# Fitting a minibinder to holo-[acyl-carrier-protein] synthase

The starting design is a 64-residue helical minibinder that lays two helices across strands of its target, holo-[acyl-carrier-protein] synthase from Clostridia.

Target sequence: MLIGADILDLERIKIIERKKSILCRLFTPLELESTVKLNYREKIITLGSMLAAKEAVAKALGTGFTDTIGTQDIQIIINENGERKIEFLNTAKSFADELGVTEAHLTIDTENKLVVALVALERGFFI

Starting binder sequence: MSRVERLAFRTIAQLAEEKNLSESEKELAFRKFAELFKEFFGVDFSEGRKYFEEELRKQEERNQ

Modelled complex:
């Protein structure tokens, strides 16, 4: 079991949201598309939730964000049910497979201006 | 406390100091993570506050 956590201030997201170039570096096109129908408050919370989740995943992998594994390599999928899922892409997928990750669990909560994310990565038969 | 539990609270304490959380925000972070961790792993952190406060003290020393 690998664990990662992150805490994120939504005021930071308000600053990031105003700069399209930063948004495009931090989020995948699919993630940005998921925010199109949201009002401003919902958009900030959703972007913050996704970024906190990405950072928690990178910590659970033991790497953080590097030149090899960046924010574009970890995608957060929000289903119609409101479920949030982790998708490993590119180099992050290869690394997760090397670690033997079999399941990825994400839980997120928001209170006041803070987003809290907890990630747990289950592994196969490892010692 | 298990190795995983200690790592989780150390990580939370480190994040609280790095983010310059107020005392009330630190309390919120501890409470939310304890609740999520209990619900997700089924583990009761009855002594978790003591360990969280100890980890915060250690992080303050490292940041000096």
């Amino acid at each position: 079991m690998l664990i990662g956590a992150d805490i994120l201030d939504l005021e930071r997201i308000k600053i990031i949201e105003r700069k399209k170039s930063i948004l495009c570096r931090l989020f995948t096109p699919l993630e940005l598309e998921s925010t199109v129908k949201l009002n401003y408050r919902e958009k900030i919370i959703t972007l913050g939730s996704m970024l906190a989740a990405k950072e928690a995943v990178a910590k659970a992998l033991g790497t953080g964000f590097t030149d090899t594994i960046g924010t574009q390599d970890i995608q957060i999928i929000i289903n119609e049910n409101g479920e949030r899922k982790i998708e490993f892409l590119n180099t992050a997928k290869s690394f997760a497979d090397e670690l033997g990750v079999t399941e990825a669990h994400l839980t997120i909560d928001t209170e006041n201006k803070l987003v809290v994310a907890l990630v747990a990565l289950e592994r196969g038969f490892f010692i | 406390m298990s190795r995983v539990e200690r790592l989780a609270f150390r990580t939370i304490a480190q994040l609280a100091e790095e983010k310059n959380l107020s005392e009330s925000e630190k309390e919120l972070a501890f409470r939310k993570f304890a609740e999520l961790f209990k619900e997700f792993f089924g583990v009761d952190f009855s002594e978790g506050r003591k360990y969280f406060e100890e980890e915060l003290r250690k992080q303050e020393e490292r940041n000096q």

The binder's first helix meets the target's N-terminal strand around Ala5, Asp6 and Ile7. Its second helix covers target Ile3, Val116, Leu118 and Ala120 with hydrophobic side chains, and forms salt bridges to target Asp109 and Glu111.

All structures and binding effects here are computed, not measured, and may be mistaken. Each mutant is made from, and compared with, the best design so far, called the template.

## The helices against the sheet

The first mutant changes two residues in the second helix: leucine 28 to alanine and phenylalanine 37 to tyrosine. Leu28 rests against target Glu111, and Phe37 against target Ile3 and Leu118. The mutant ranks lower, with no reliable pose, so the template stays. Alanine may give up useful packing, or tyrosine's hydroxyl may suit the hydrophobic patch poorly.

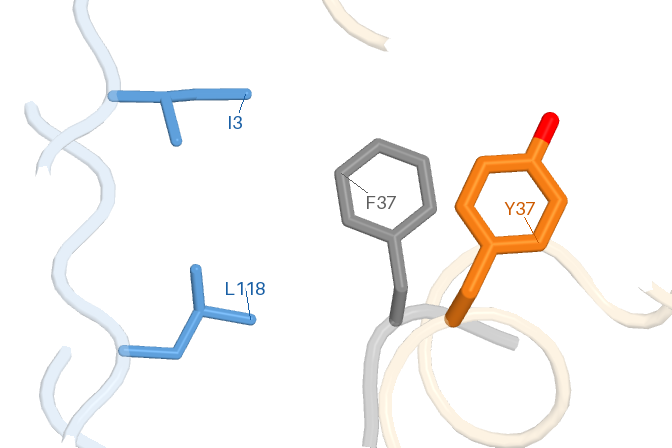
Phenylalanine 37 to tyrosine, overlaid on the earlier pose near target Ile3 and Leu118, with the old side chain gray, the new one orange and target residues blue. The close-ups each come from a single predicted structure, whose polar contacts are dashed; some don't hold up in repeat predictions, and the text doesn't count them.

The same helix next takes alanine 29 to leucine and leucine 36 to phenylalanine. Ala29 grazes target Ile7, while Leu36 lies on target Thr107 and Val116. This pair ranks higher and becomes the template. The binder shifts, and Phe36 spreads over target His105, Thr107, Leu118, Val119 and Ala120, while Leu29 only brushes target Val116. Binder Lys32 loses its salt bridge to target Glu111. The broad ring plausibly covers the sheet better, though neither mutation is tested alone.

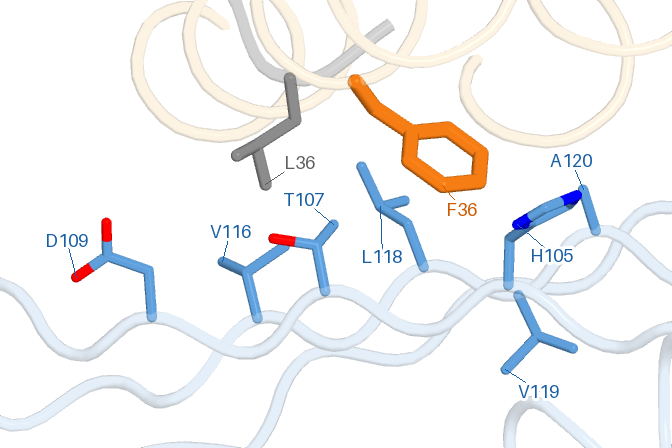
Leucine 36 to phenylalanine, with target His105, Thr107, Leu118, Val119 and Ala120.

Leucine 15 to glycine, in the first helix, comes with arginine 31 to asparagine, in the second. Leu15 covers target Ala5, Asp6 and Ile7, and Arg31 forms a salt bridge with target Glu111. The result ranks far lower, cannot be placed with confidence and is dropped. Glycine removes packing and tends to loosen helices, while asparagine lacks arginine's charge and reach. Either could be responsible.

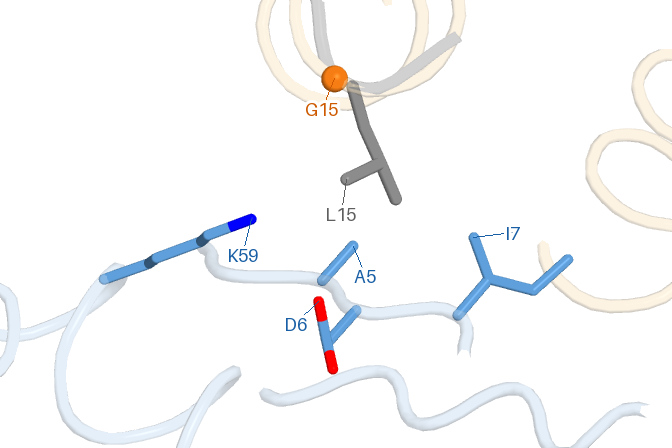
Leucine 15 to glycine, overlaid on the earlier pose beside target Ala5, Asp6 and Ile7.

Another mutant combines valine 4 to lysine with phenylalanine 36 to glutamate. Val4, early in the first helix, touches target Met1, and Phe36 holds its wide patch of sheet. Ranking far lower, with no dependable pose, it leaves the template unchanged. Both mutations put charges in place of hydrophobic contacts, which probably makes burial costly.

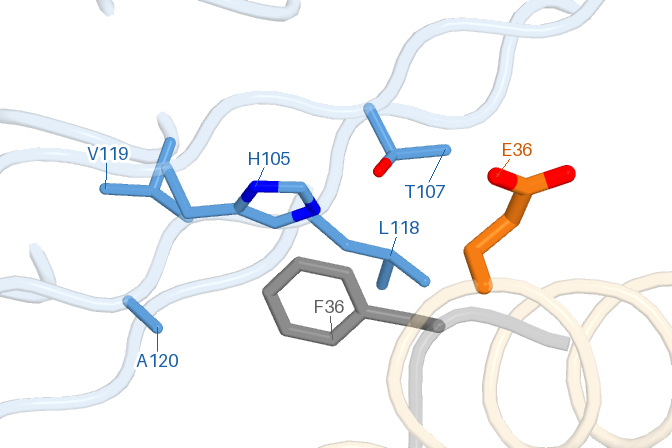
Phenylalanine 36 to glutamate, with target His105, Thr107, Leu118 and Ala120.

## The target's N-terminus and neighboring strands

Leucine 7 to glutamine alters a first-helix residue that scarcely reaches target Met1. The mutant ranks higher and is carried forward. Gln7 hydrogen-bonds to the backbone of target Met1 and leans on target Ile3. Its amide likely helps by pairing with exposed backbone, which leucine's side chain cannot do.

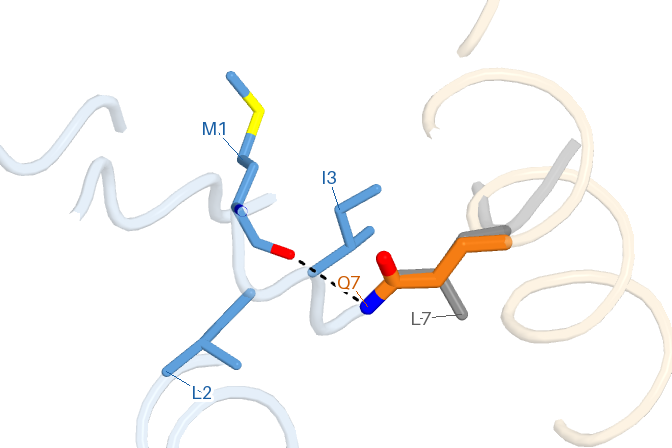
Leucine 7 to glutamine, beside target Met1, Leu2 and Ile3.

Phenylalanine 9 to isoleucine is then paired with phenylalanine 40 to histidine. Phe9, in the first helix, has no lasting target contact, and Phe40, in the second, rests on target His105. Together they rank higher, giving a new template. Ile9 stays off the target, whereas His40 keeps the packing and adds hydrogen bonds to target His105 and Thr107. A polar ring may suit these polar neighbors, though Ile9 could contribute indirectly.

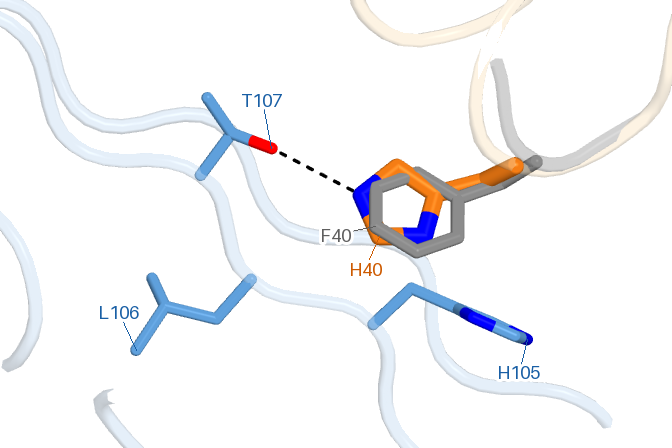
Phenylalanine 40 to histidine, with target His105, Leu106 and Thr107.

Threonine 11 to alanine shortens a first-helix side chain lying on target Ile3 and Gly4. It ranks lower and is not kept. Ala11 retains only a glancing contact with target Ile3, suggesting that threonine's extra bulk fills space over the strand.

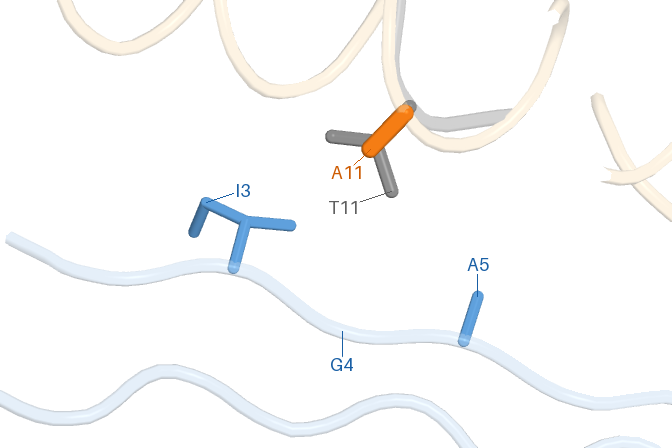
Threonine 11 to alanine, against target Ile3, Gly4 and Ala5.

Farther along that helix come leucine 15 to arginine and lysine 19 to alanine. Leu15 spans target Ala5 to Ile7. Lys19 forms a salt bridge with target Asp6 and a hydrogen bond to the backbone of target Ile7, despite the like charge of target Arg12 nearby. This mutant ranks far lower and is set aside. Arg15 packs against only target Ala5, and Ala19 loses contact altogether. Both losses probably loosen the predicted hold on this strand.

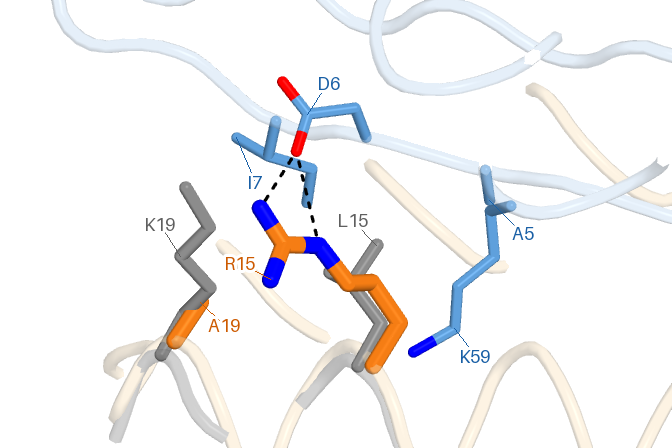
Leucine 15 to arginine and lysine 19 to alanine, near target Ala5, Asp6 and Ile7.

Phenylalanine 36 to glutamate now appears alone, replacing the ring that covers target His105 to Thr107 and Leu118 to Ala120. The mutant ranks far lower and yields no trustworthy pose, so Phe36 stays. This mutation is therefore damaging even without Lys4, probably because a carboxylate cannot replace the ring's packing and resists leaving water.

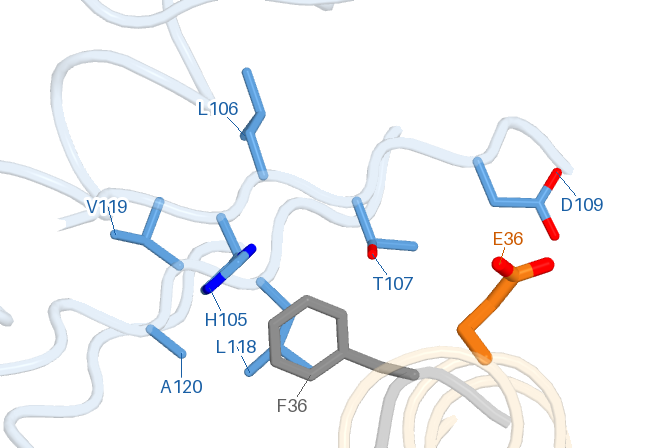
Phenylalanine 36 to glutamate, with target His105, Leu106, Thr107, Leu118, Val119 and Ala120.

Lysine 19 to isoleucine swaps the partner of target Asp6 and the Ile7 backbone for a branched hydrocarbon. It too ranks far lower, with an uncertain pose, and is discarded. Like alanine, isoleucine offers neither a charge nor a side-chain hydrogen bond, so lysine's polar tip seems to be what matters.

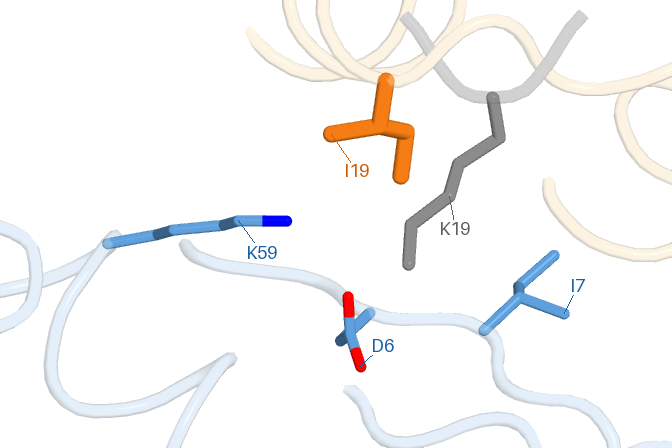
Lysine 19 to isoleucine, near target Asp6, Ile7 and Lys59.

Alanine 8 to valine enlarges a first-helix residue that just reaches target Ile3. The mutant ranks higher and takes over as template. Val8 still makes only that faint contact, so its own packing does not explain the gain. Elsewhere, binder Glu25 meets target Ile7 and binder Phe33 meets target Ala5, hinting at a small reseating.

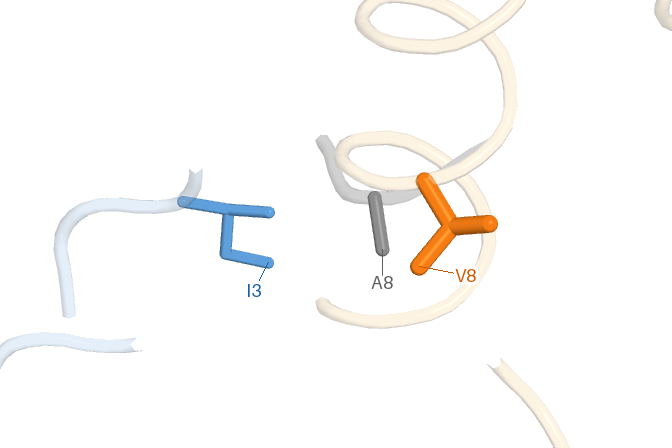
Alanine 8 to valine, beside target Ile3.

## The second helix and its surroundings

Glutamate 25 to leucine accompanies leucine 29 to glutamine. Glu25 sits against target Ile7, and Leu29 lightly touches target Val116 and Leu118. The pair ranks far lower, with no convincing pose, and the template stands. Glutamine may be too polar for this hydrophobic spot, or the loss of glutamate may matter; the two cannot be separated.

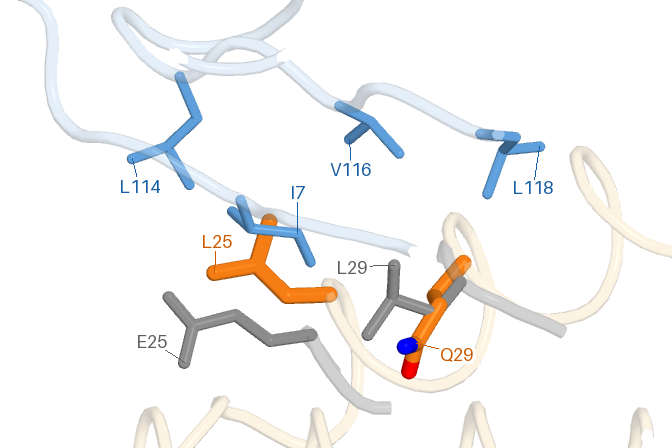
Glutamate 25 to leucine and leucine 29 to glutamine, with target Ile7, Leu114, Val116 and Leu118.

The next mutant carries asparagine 20 to lysine and phenylalanine 33 to alanine. Asn20, in the loop between the helices, has no stable target contact, while Phe33 lies on target Ile3, Ala5 and Leu118. It ranks higher, and both mutations join the template. Lys20 stays clear of the target, and Ala33 keeps only target Leu118. Binder Leu28 gains target Leu114 and binder Phe37 gains target Ala120, although binder His40 loses its hydrogen bond to target His105. Removing the ring may let the helix settle differently, but Lys20 could share the credit.

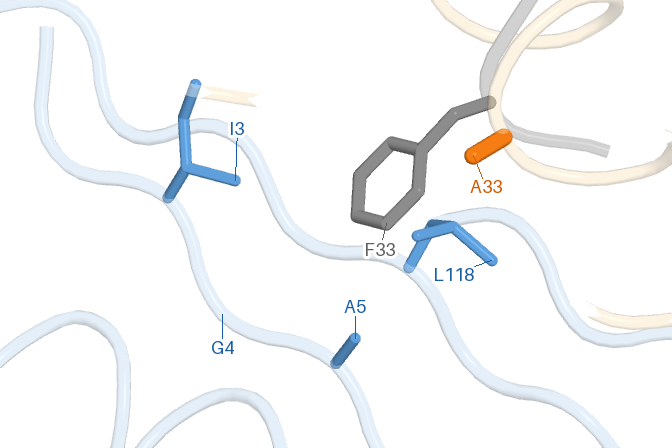
Phenylalanine 33 to alanine, with target Ile3, Gly4, Ala5 and Leu118.

Alanine 33 to glutamate is tried with phenylalanine 41 to histidine. Ala33 contacts target Leu118, and Phe41, later in the helix, lies against target Met1, His105, Ala120 and Glu122. No credible pose emerges for this mutant, which ranks far lower and is dropped. A charge against target Leu118 is a likely liability, and histidine may be too polar to replace Phe41.

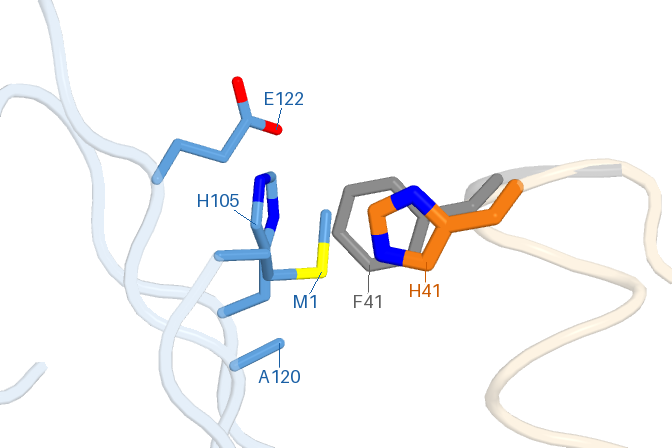
Phenylalanine 41 to histidine, with target Met1, His105, Ala120 and Glu122.

Glutamate 39 to lysine, in the second helix, and glycine 48 to tyrosine, in the third, alter residues with no persistent target contact. The mutant ranks lower, so the template remains. Neither new side chain engages the target, and binder Lys32 even regains its salt bridge to target Glu111. The contacts do not account for the decline.

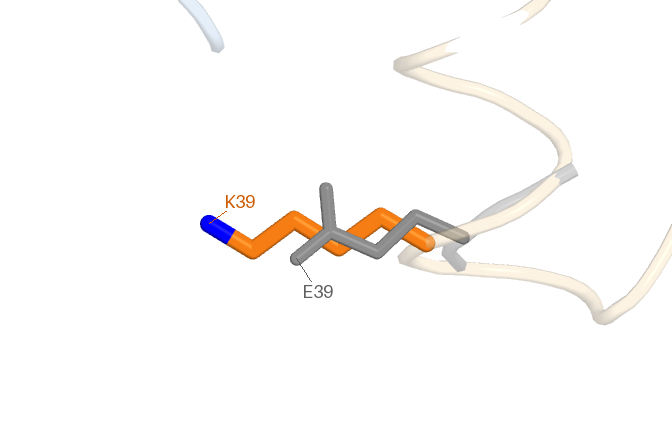
Glutamate 39 to lysine, with no target residue close enough to draw.

Leucine 21 to arginine comes with phenylalanine 41 to isoleucine. Leu21, in the loop, rests on target Ile7, and Phe41 on its patch around target Ala120. This combination ranks far lower and is not adopted. Arg21 keeps the packing and adds a hydrogen bond to the target's Ile7 backbone and a salt bridge to target Asp9. However, Ile41 loses target Glu122, and binder Glu25 approaches the like-charged target Asp9. Lost ring coverage or repulsion may outweigh the new bonds.

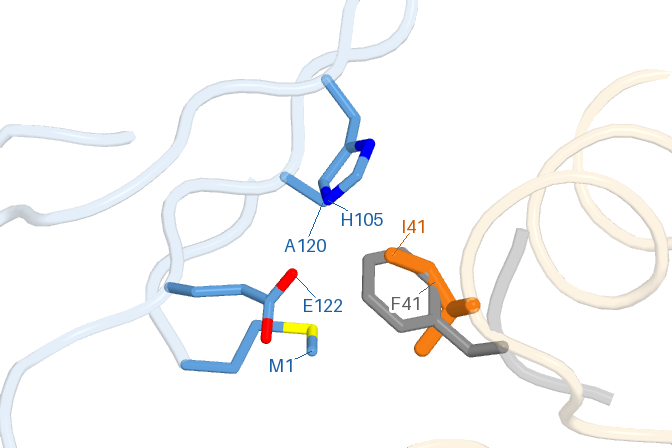
Phenylalanine 41 to isoleucine, with target Met1, His105, Ala120 and Glu122.

## What the target wants

The best design carries Gln7, Val8, Ile9, Lys20, Leu29, Ala33, Phe36 and His40 in place of the original residues. It ranks far higher than the start, with a confidently predicted interface.

Final binder sequence: MSRVERQVIRTIAQLAEEKKLSESEKELLFRKAAEFFKEHFGVDFSEGRKYFEEELRKQEERNQ

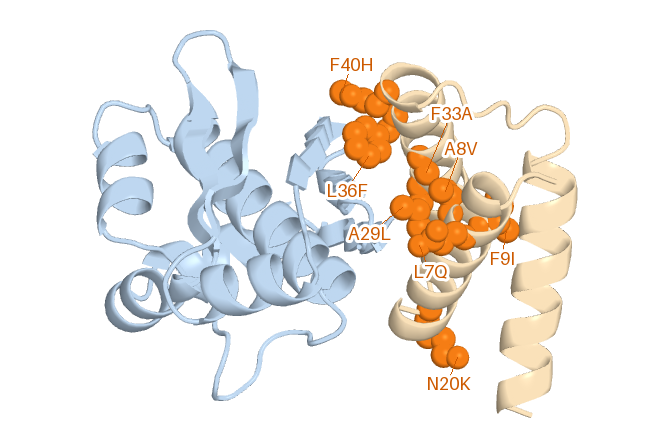
The final complex, with the target pale blue, the binder pale orange and side chains that differ from the start as orange spheres.

Along the target's N-terminal strand, the predictions favor a hydrogen-bonding side chain at binder position 7 for the backbone of target Met1, valine over alanine at 8, threonine over alanine at 11, and lysine at 19 for target Asp6 and the Ile7 backbone. Over the neighboring strands, they favor phenylalanine at binder position 36, spanning target His105 to Thr107 and Leu118 to Ala120.

Evidence from paired mutations is less direct, but supports keeping the binder's leucines at 15, 21 and 28, phenylalanines at 37 and 41, a small nonpolar residue at 33, and Arg31 opposite target Glu111. The predictions argue against acidic side chains over the hydrophobic sheet, stripping the polar tip from binder Lys19, and assuming that an added salt bridge will pay for lost packing.